Designing a nanobody against a Catenulispora isomerase

The target is an isomerase from Catenulispora, with this sequence: MTYYADLTPYEFLPDTVPDGTELLNVGWLELGQEFPTGPTDPEFLTNLITLAADHVTAVTRGFHTCRLPHRFEDNFQFGAVYGSRLLFLGHAEIRVTAADGRCLAAPTLVVHYVRDHAYLPPDPFLEAVRAMRVAGR

The binder is a nanobody, numbered sequentially along its chain, and starts as: QWQLVESGGGLVQAGGSLRLSCTASGFTFSDYFVGWYRQTAGNEREWVAFILDGGITYYADSVKGRFTISRDNAKNTVYLQMNSLKPEDTAVYYCAAYDYESNSLSWGQGTPVTVSS

Co-folded model of the target and the binder:
Amino acid sequence: MTYYADLTPYEFLPDTVPDGTELLNVGWLELGQEFPTGPTDPEFLTNLITLAADHVTAVTRGFHTCRLPHRFEDNFQFGAVYGSRLLFLGHAEIRVTAADGRCLAAPTLVVHYVRDHAYLPPDPFLEAVRAMRVAGR
Amino acid sequence: QWQLVESGGGLVQAGGSLRLSCTASGFTFSDYFVGWYRQTAGNEREWVAFILDGGITYYADSVKGRFTISRDNAKNTVYLQMNSLKPEDTAVYYCAAYDYESNSLSWGQGTPVTVSS
């Protein structure tokens, strides 16, 4: 897993960044790196899963895996249920536009981090996901 | 180029057991997420169970505790052991392999399972 601190400049796949776009990291977690924790509302998680299902970009070969300590049974760490579908997490990104116009990129593994590790993303990401503001639209 | 072939379906009474097999040719299971879906007439295919390259398994809530997925890498085969079968398990069962390069599932032809009450 490649670690980037939240709201730092995106570096993972630079060729996928549209010209003139300021793209910032969200949710690029790793073992041994602190991250904010706290509750998120159910609408945020629902929207996040919808984005991971229908609005991904930067698809890669291979998967990012979760290396964080697990406090629960190791269920669905690589997946999320979306209706009758099983989504596989860790090989794509969710990109959204914050209210201030900055673009934010999260790995799809952020669904697992929020759901199972109580990761609390920064406020600009929470707002953009609740608004379903997909980047590049 | 590559194929998934299911076998082991059939008719069984409620409470009975079946073992499904899926053999791959043209690729190696250990490099893919492999598992099972099922479909009833008029409905979308629904996922049942998956096994990852590290041996980690996932099950749909409706089958957890009754079904067990496993693999035999030497035979390039994945199995679904189905116990305590219910009429609701009646479906065509499809083997699926997740191809992360194309971000899509590849399917076998399906094997019918009928569970009579």

Every structure described here, like every gain, loss or tie, is a computational estimate rather than a measurement.

The first candidate changes the binder's phenylalanine 33 to leucine and ranks worse than the starting design, which serves as the template until another outranks it. Phe33, in CDR1, rests against the target's Phe63 and Phe88. With leucine, the nanobody cannot be placed reliably, which suggests that this template depends on the broad phenyl ring.

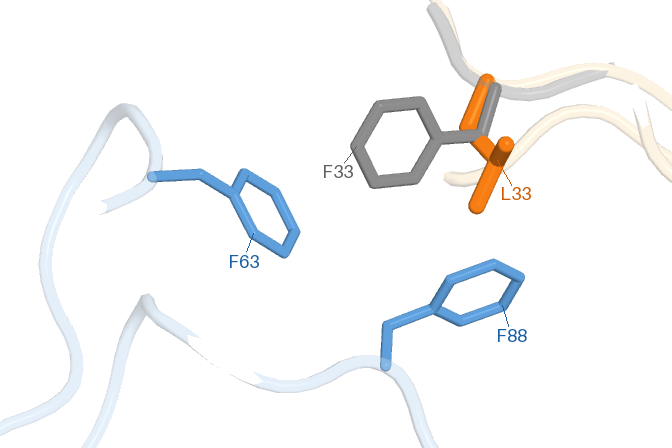
Phenylalanine 33 to leucine is overlaid on the template's pose, with the old side chain gray, the new one orange and target Phe63 and Phe88 blue. The close-ups each come from a single predicted structure, whose polar contacts are dashed; some don't hold up in repeat predictions, and the text doesn't count them.

Changing phenylalanine 50 to valine, isoleucine 56 to lysine, tyrosine 98 to glutamine and tyrosine 100 to asparagine also gives a worse ranking. The three lost rings cover the target's Gly62, Phe63, Leu86 and Phe88, whereas Ile56 only grazes the target. No dependable complex emerges, plausibly because so much nonpolar surface is removed.

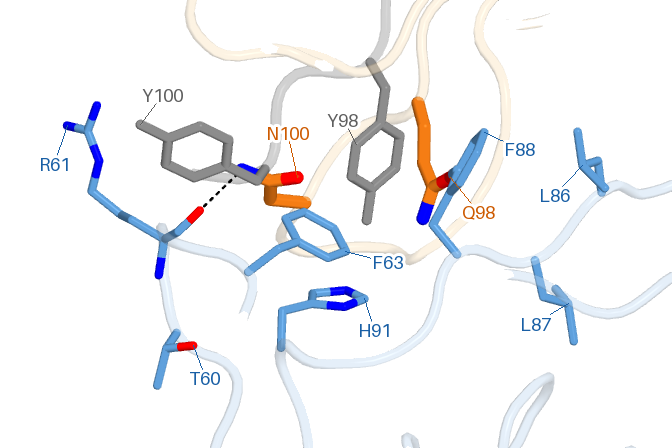
Tyrosine 100 to asparagine and tyrosine 98 to glutamine are shown near target Phe63, Phe88 and His91.

Mutating tyrosine 58 to tryptophan, in CDR2, leaves the ranking about level, and the template stays. Tyrosine lies against the target's Asn75, Phe76 and Phe78 and hydrogen-bonds to its Gln77 backbone. Tryptophan bonds to the Asn75 backbone instead and also reaches target Gly79, Leu86 and Phe88, so wider contact alone is evidently not enough.

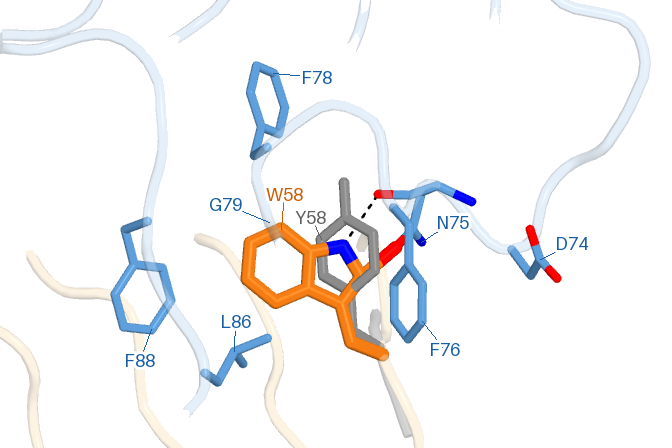
Tyrosine 58 to tryptophan is shown with target Asn75, Phe78, Leu86 and Phe88.

The candidate carrying phenylalanine 33 to histidine ranks worse. Its position on the target is uncertain, but a smaller, more polar ring is probably a poorer partner for target Phe63 and Phe88.

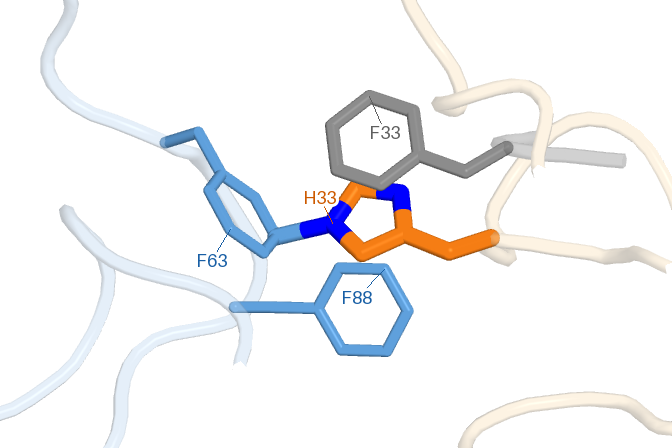
Phenylalanine 33 to histidine appears beside target Phe63 and Phe88.

The next candidate combines phenylalanine 33 to leucine, leucine 52 to valine, tyrosine 58 to methionine and tyrosine 100 to proline. It ranks far better and becomes the template. The nanobody shifts, and Leu33 reaches target Phe78 as well as Phe63 and Phe88, while Val52 keeps the contact with Phe78. Met58 gives up tyrosine's hydrogen bond and lies among target Phe76, Phe78, Gly79, Leu86 and Phe88, a nonpolar patch that should suit a flexible hydrophobic chain. In CDR3, Pro100 retains target Phe63 and exchanges Gly62 for Arg61 and His91.

Elsewhere, binder Phe50 and Ile56 gain contacts, while hydrogen bonds to target Ser84 and His91 disappear. This comparison cannot assign credit to one mutation, but it shows that Leu33, unfavorable alone, is acceptable in different company.

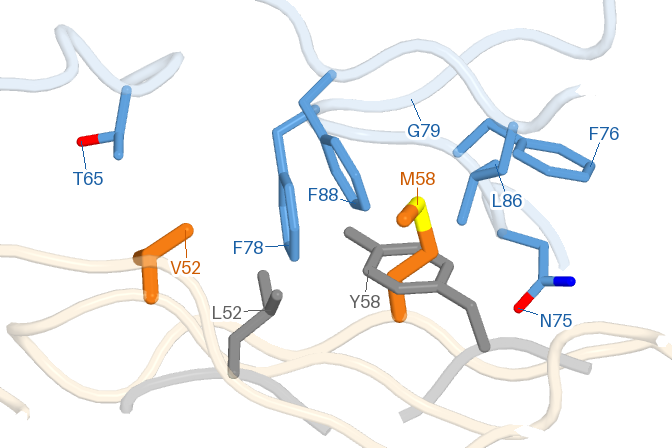
Tyrosine 58 to methionine and leucine 52 to valine are shown with target Phe76, Phe78, Leu86 and Phe88.

Together, leucine 33 to phenylalanine, methionine 58 to phenylalanine, tyrosine 98 to lysine and asparagine 103 to leucine rank far worse. No trustworthy arrangement is found. A rigid ring at 58 may fit poorly, or lysine may bring an unwelcome charge to target Phe63 and Phe88, but the effects cannot be separated.

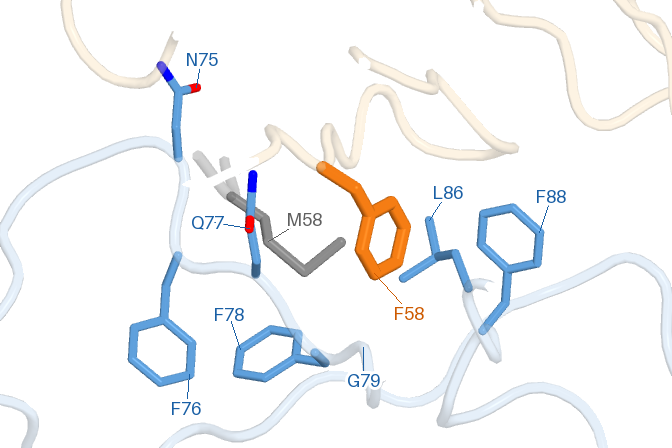
Methionine 58 to phenylalanine is drawn near target Phe76, Phe78 and Leu86.

Reverting only methionine 58 to tyrosine ranks far worse and leaves the nanobody without a convincing placement. This isolates Met58 as important to the template. Its slender, flexible chain probably fits between target Phe78, Leu86 and Phe88 in a way that a rigid ring cannot.

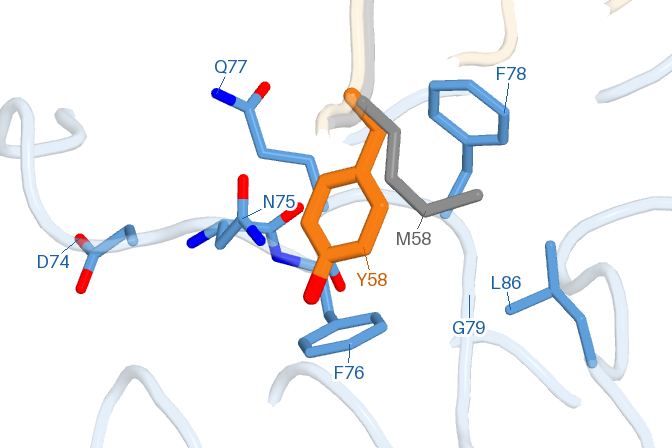
Methionine 58 to tyrosine is overlaid on the template's pose beside target Phe76, Phe78 and Leu86.

A candidate with leucine 33 to asparagine, valine 52 to leucine, methionine 58 to tyrosine and proline 100 to tyrosine likewise ranks far worse. Its contacts cannot be read with confidence. Losing Met58 could be enough, and a polar Asn33 facing the target's phenylalanines may add to the cost.

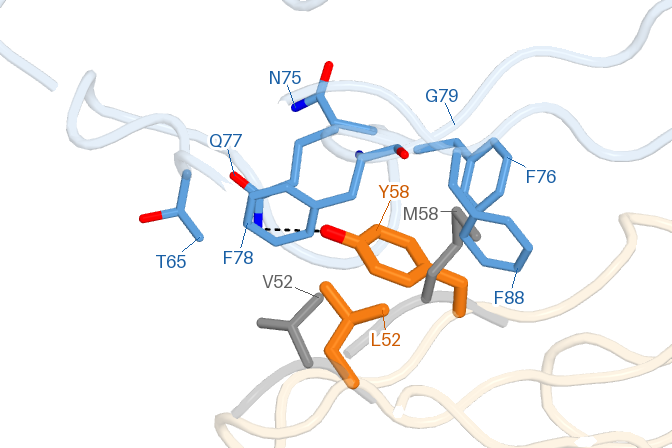
Methionine 58 to tyrosine and valine 52 to leucine appear with target Phe76, Phe78 and Phe88.

With tyrosine 98 to phenylalanine, the design ranks better, and the mutation joins the template. The CDR3 ring still meets target Phe63, Phe88 and His91, but without a hydroxyl it cannot hydrogen-bond to His91, which bonds to binder Asn103 instead. Hydrogen bonds from binder Asp61 and Lys64 also lapse. The ring appears to be the useful part of this side chain.

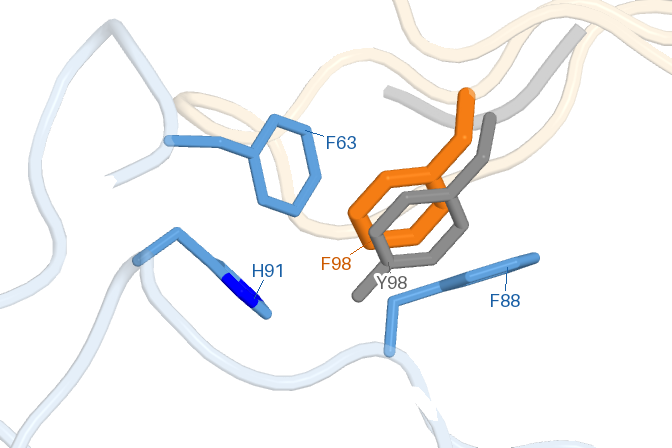
Tyrosine 98 to phenylalanine is shown among target Phe63, Phe88 and His91.

Three CDR2 mutations, phenylalanine 50 to isoleucine, isoleucine 56 to valine and tyrosine 59 to arginine, produce a worse ranking. Position 50 loses target Leu86, position 56 loses target Gln77, and the backbone at 59 no longer bonds to target Asn75. Binder Met58 also parts from Leu86, so the smaller side chains at 50 and 56 may leave the patch less well covered.

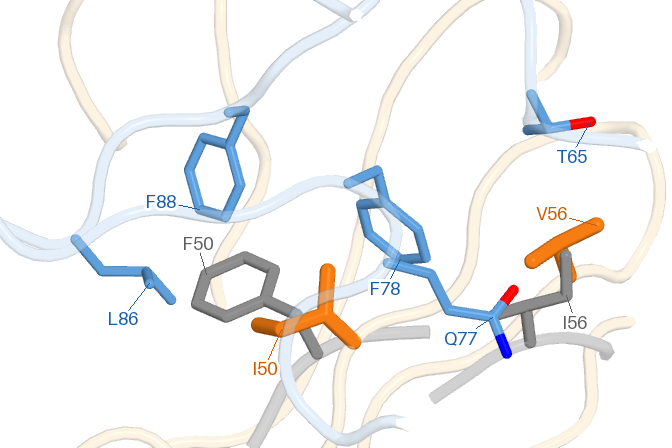
Isoleucine 56 to valine and phenylalanine 50 to isoleucine are drawn with target Gln77, Phe78 and Leu86.

Combining phenylalanine 50 to tyrosine, isoleucine 51 to leucine, isoleucine 56 to valine and tyrosine 59 to threonine ranks far worse. Binder positions 33, 50 and 56 all lose target Phe78, and Leu51 and Thr59 make no lasting contact. Uncovering Phe78 is a likely cause, though no single mutation can be blamed.

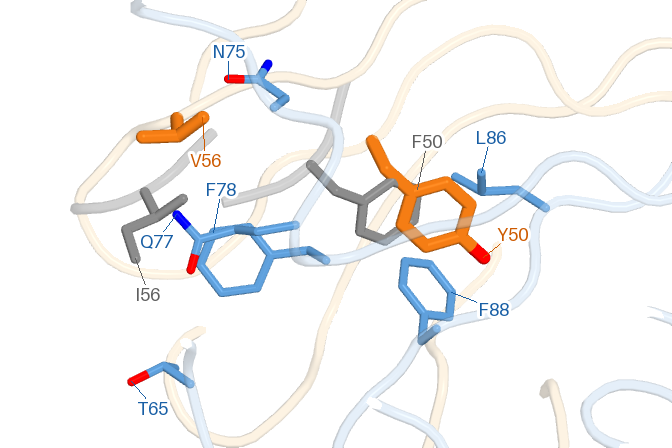
Phenylalanine 50 to tyrosine and isoleucine 56 to valine appear near target Asn75, Phe78 and Phe88.

The candidate bearing threonine 57 to leucine, methionine 58 to tyrosine and proline 100 to serine ranks far worse. Leu57 has no stable partner, and Tyr58 touches target Phe76 and Phe78 but misses Gly79, Leu86 and Phe88. Ser100 adds a hydrogen bond to the target's Thr60 backbone, which apparently cannot repay the lost nonpolar packing.

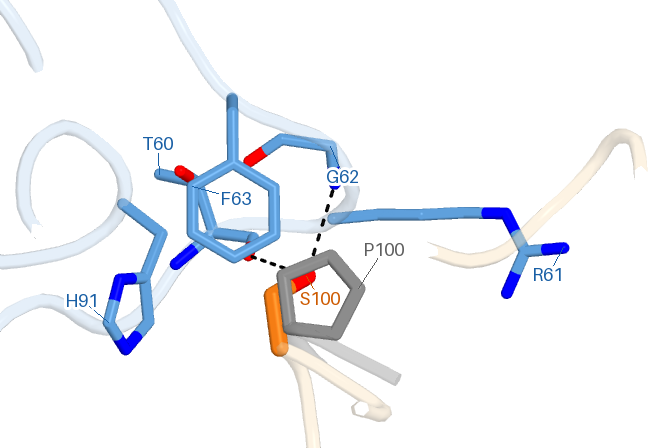
Proline 100 to serine is shown beside target Thr60, Phe63 and His91.

Changing aspartate 31 to asparagine, leucine 33 to asparagine and phenylalanine 98 to tyrosine again ranks far worse. Neutral Asn31 loses the salt bridge to target Arg61, and Asn33 no longer reaches target Phe78. Tyr98 recovers its hydrogen bond to target His91, but already ranks below phenylalanine in a direct comparison. All three may contribute.

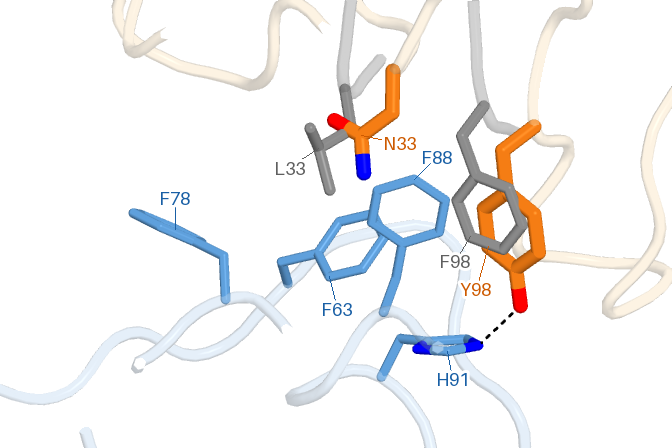
Phenylalanine 98 to tyrosine and leucine 33 to asparagine are drawn with target Phe63, Phe78, Phe88 and His91.

Isoleucine 56 to alanine, methionine 58 to phenylalanine and asparagine 103 to tyrosine together rank far worse. The complex is too uncertain to inspect. The mutations shorten a side chain lying against target Thr65, Gln77 and Phe78, replace the important methionine and remove the amide that bonds to target His91, any of which could matter.

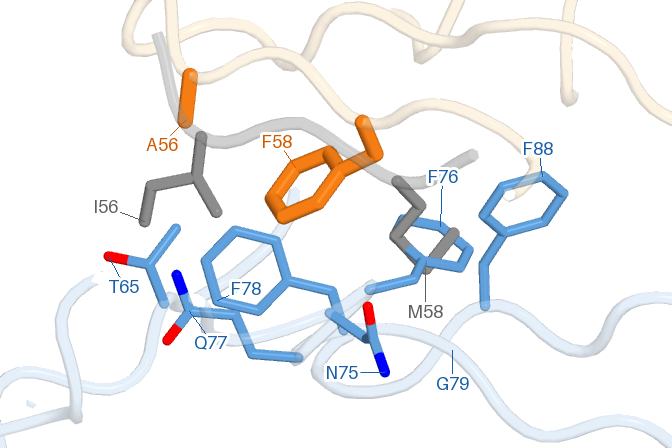
Methionine 58 to phenylalanine and isoleucine 56 to alanine appear with target Thr65, Gln77 and Phe78.

For tyrosine 59 to glycine, phenylalanine 98 to methionine and glutamate 101 to isoleucine, the ranking is far worse. Gly59 still bonds to target Asn75 through its backbone, and Ile101 settles against target Val59, Thr60 and Arg61, whose salt bridge passes from binder Asp31 to Asp99. Met98, however, keeps only target Phe88, suggesting that a ring is needed to span Phe63 and His91 too.

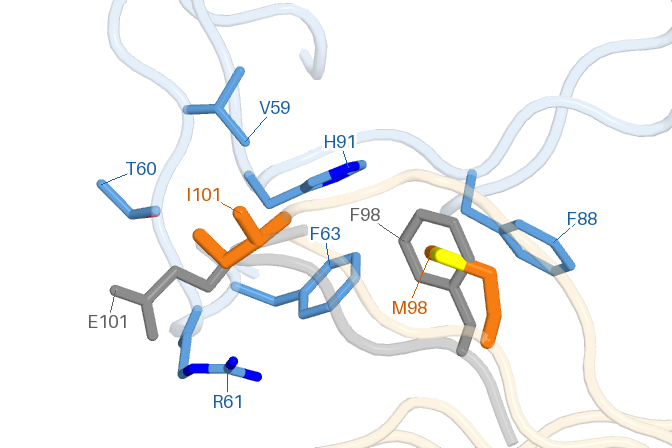
Phenylalanine 98 to methionine and glutamate 101 to isoleucine are shown near target Arg61, Phe63, Phe88 and His91.

A candidate with leucine 33 to phenylalanine, valine 52 to leucine and proline 100 to alanine ranks better and takes over as the template. Phe33 touches target Phe63 and Phe88 but not Phe78, which Leu52 still covers. Ala100 keeps proline's contacts with target Arg61, Phe63 and His91. The binder's Asp31 salt bridge is lost, while its framework residues Tyr37 and Glu44 gain hydrogen bonds to the target's Leu86 backbone and Ser84, respectively. These may help, but the contacts single out no one mutation.

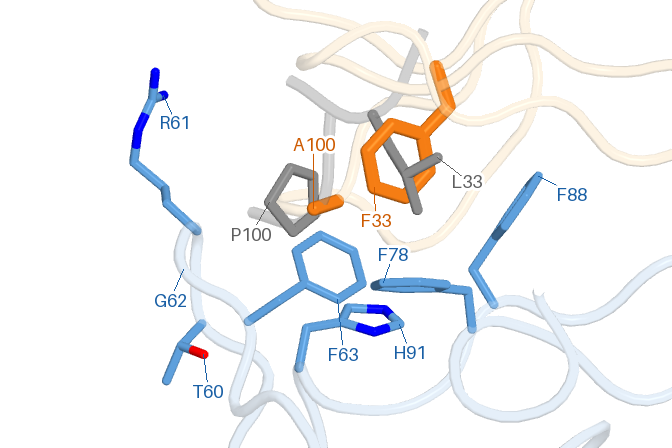
Proline 100 to alanine and leucine 33 to phenylalanine are drawn with target Arg61, Phe63, Phe88 and His91.

Mutating phenylalanine 33 to valine ranks worse. Valine touches the same target residues, Phe63 and Phe88, so the partners alone do not explain the drop; its short side chain may cover them less fully.

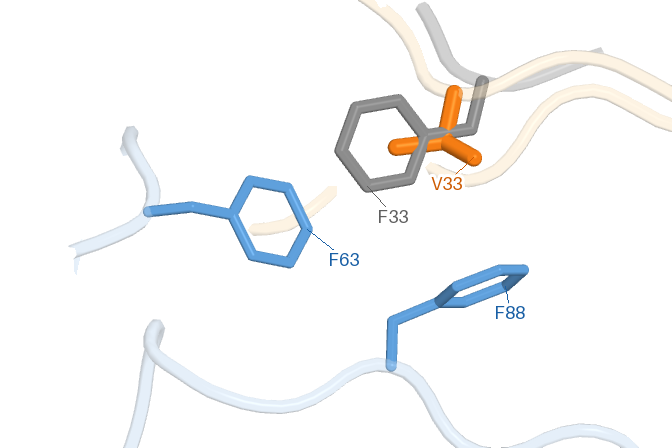
Phenylalanine 33 to valine appears beside target Phe63 and Phe88.

The best design overall is therefore the template that retains Phe33. It ranks far better than the start and has a confidently predicted interface. Its net mutations are tyrosine 58 to methionine, tyrosine 98 to phenylalanine and tyrosine 100 to alanine, giving: QWQLVESGGGLVQAGGSLRLSCTASGFTFSDYFVGWYRQTAGNEREWVAFILDGGITMYADSVKGRFTISRDNAKNTVYLQMNSLKPEDTAVYYCAAFDAESNSLSWGQGTPVTVSS

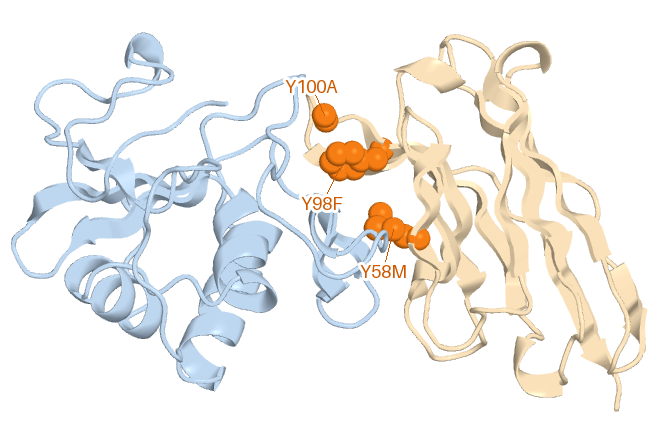
The whole final complex shows the target in pale blue, the binder in pale orange and the side chains that differ from the start as orange spheres.

The predictions favor a binder that covers the target's Phe63, Phe78, Leu86 and Phe88 with well-fitted nonpolar side chains. The clearest preferences are flexible methionine at binder position 58 and phenylalanine at 98. Position 33 favors phenylalanine, with leucine acceptable alongside Val52, Met58 and Pro100. Binder Trp47, Phe50, Leu52 and Ile56 complete the cover, and compact alanine or proline occupies 100 in the better designs, although these choices are not tested singly. At the rim, binder Glu44, Glu101 and Asn103 offer polar partners to target Ser84, Arg61 and His91. The predictions disfavor replacing Met58 with tyrosine or phenylalanine, placing small or polar residues at 33, removing the ring at 50 or 98, and trading nonpolar packing for an extra hydrogen bond.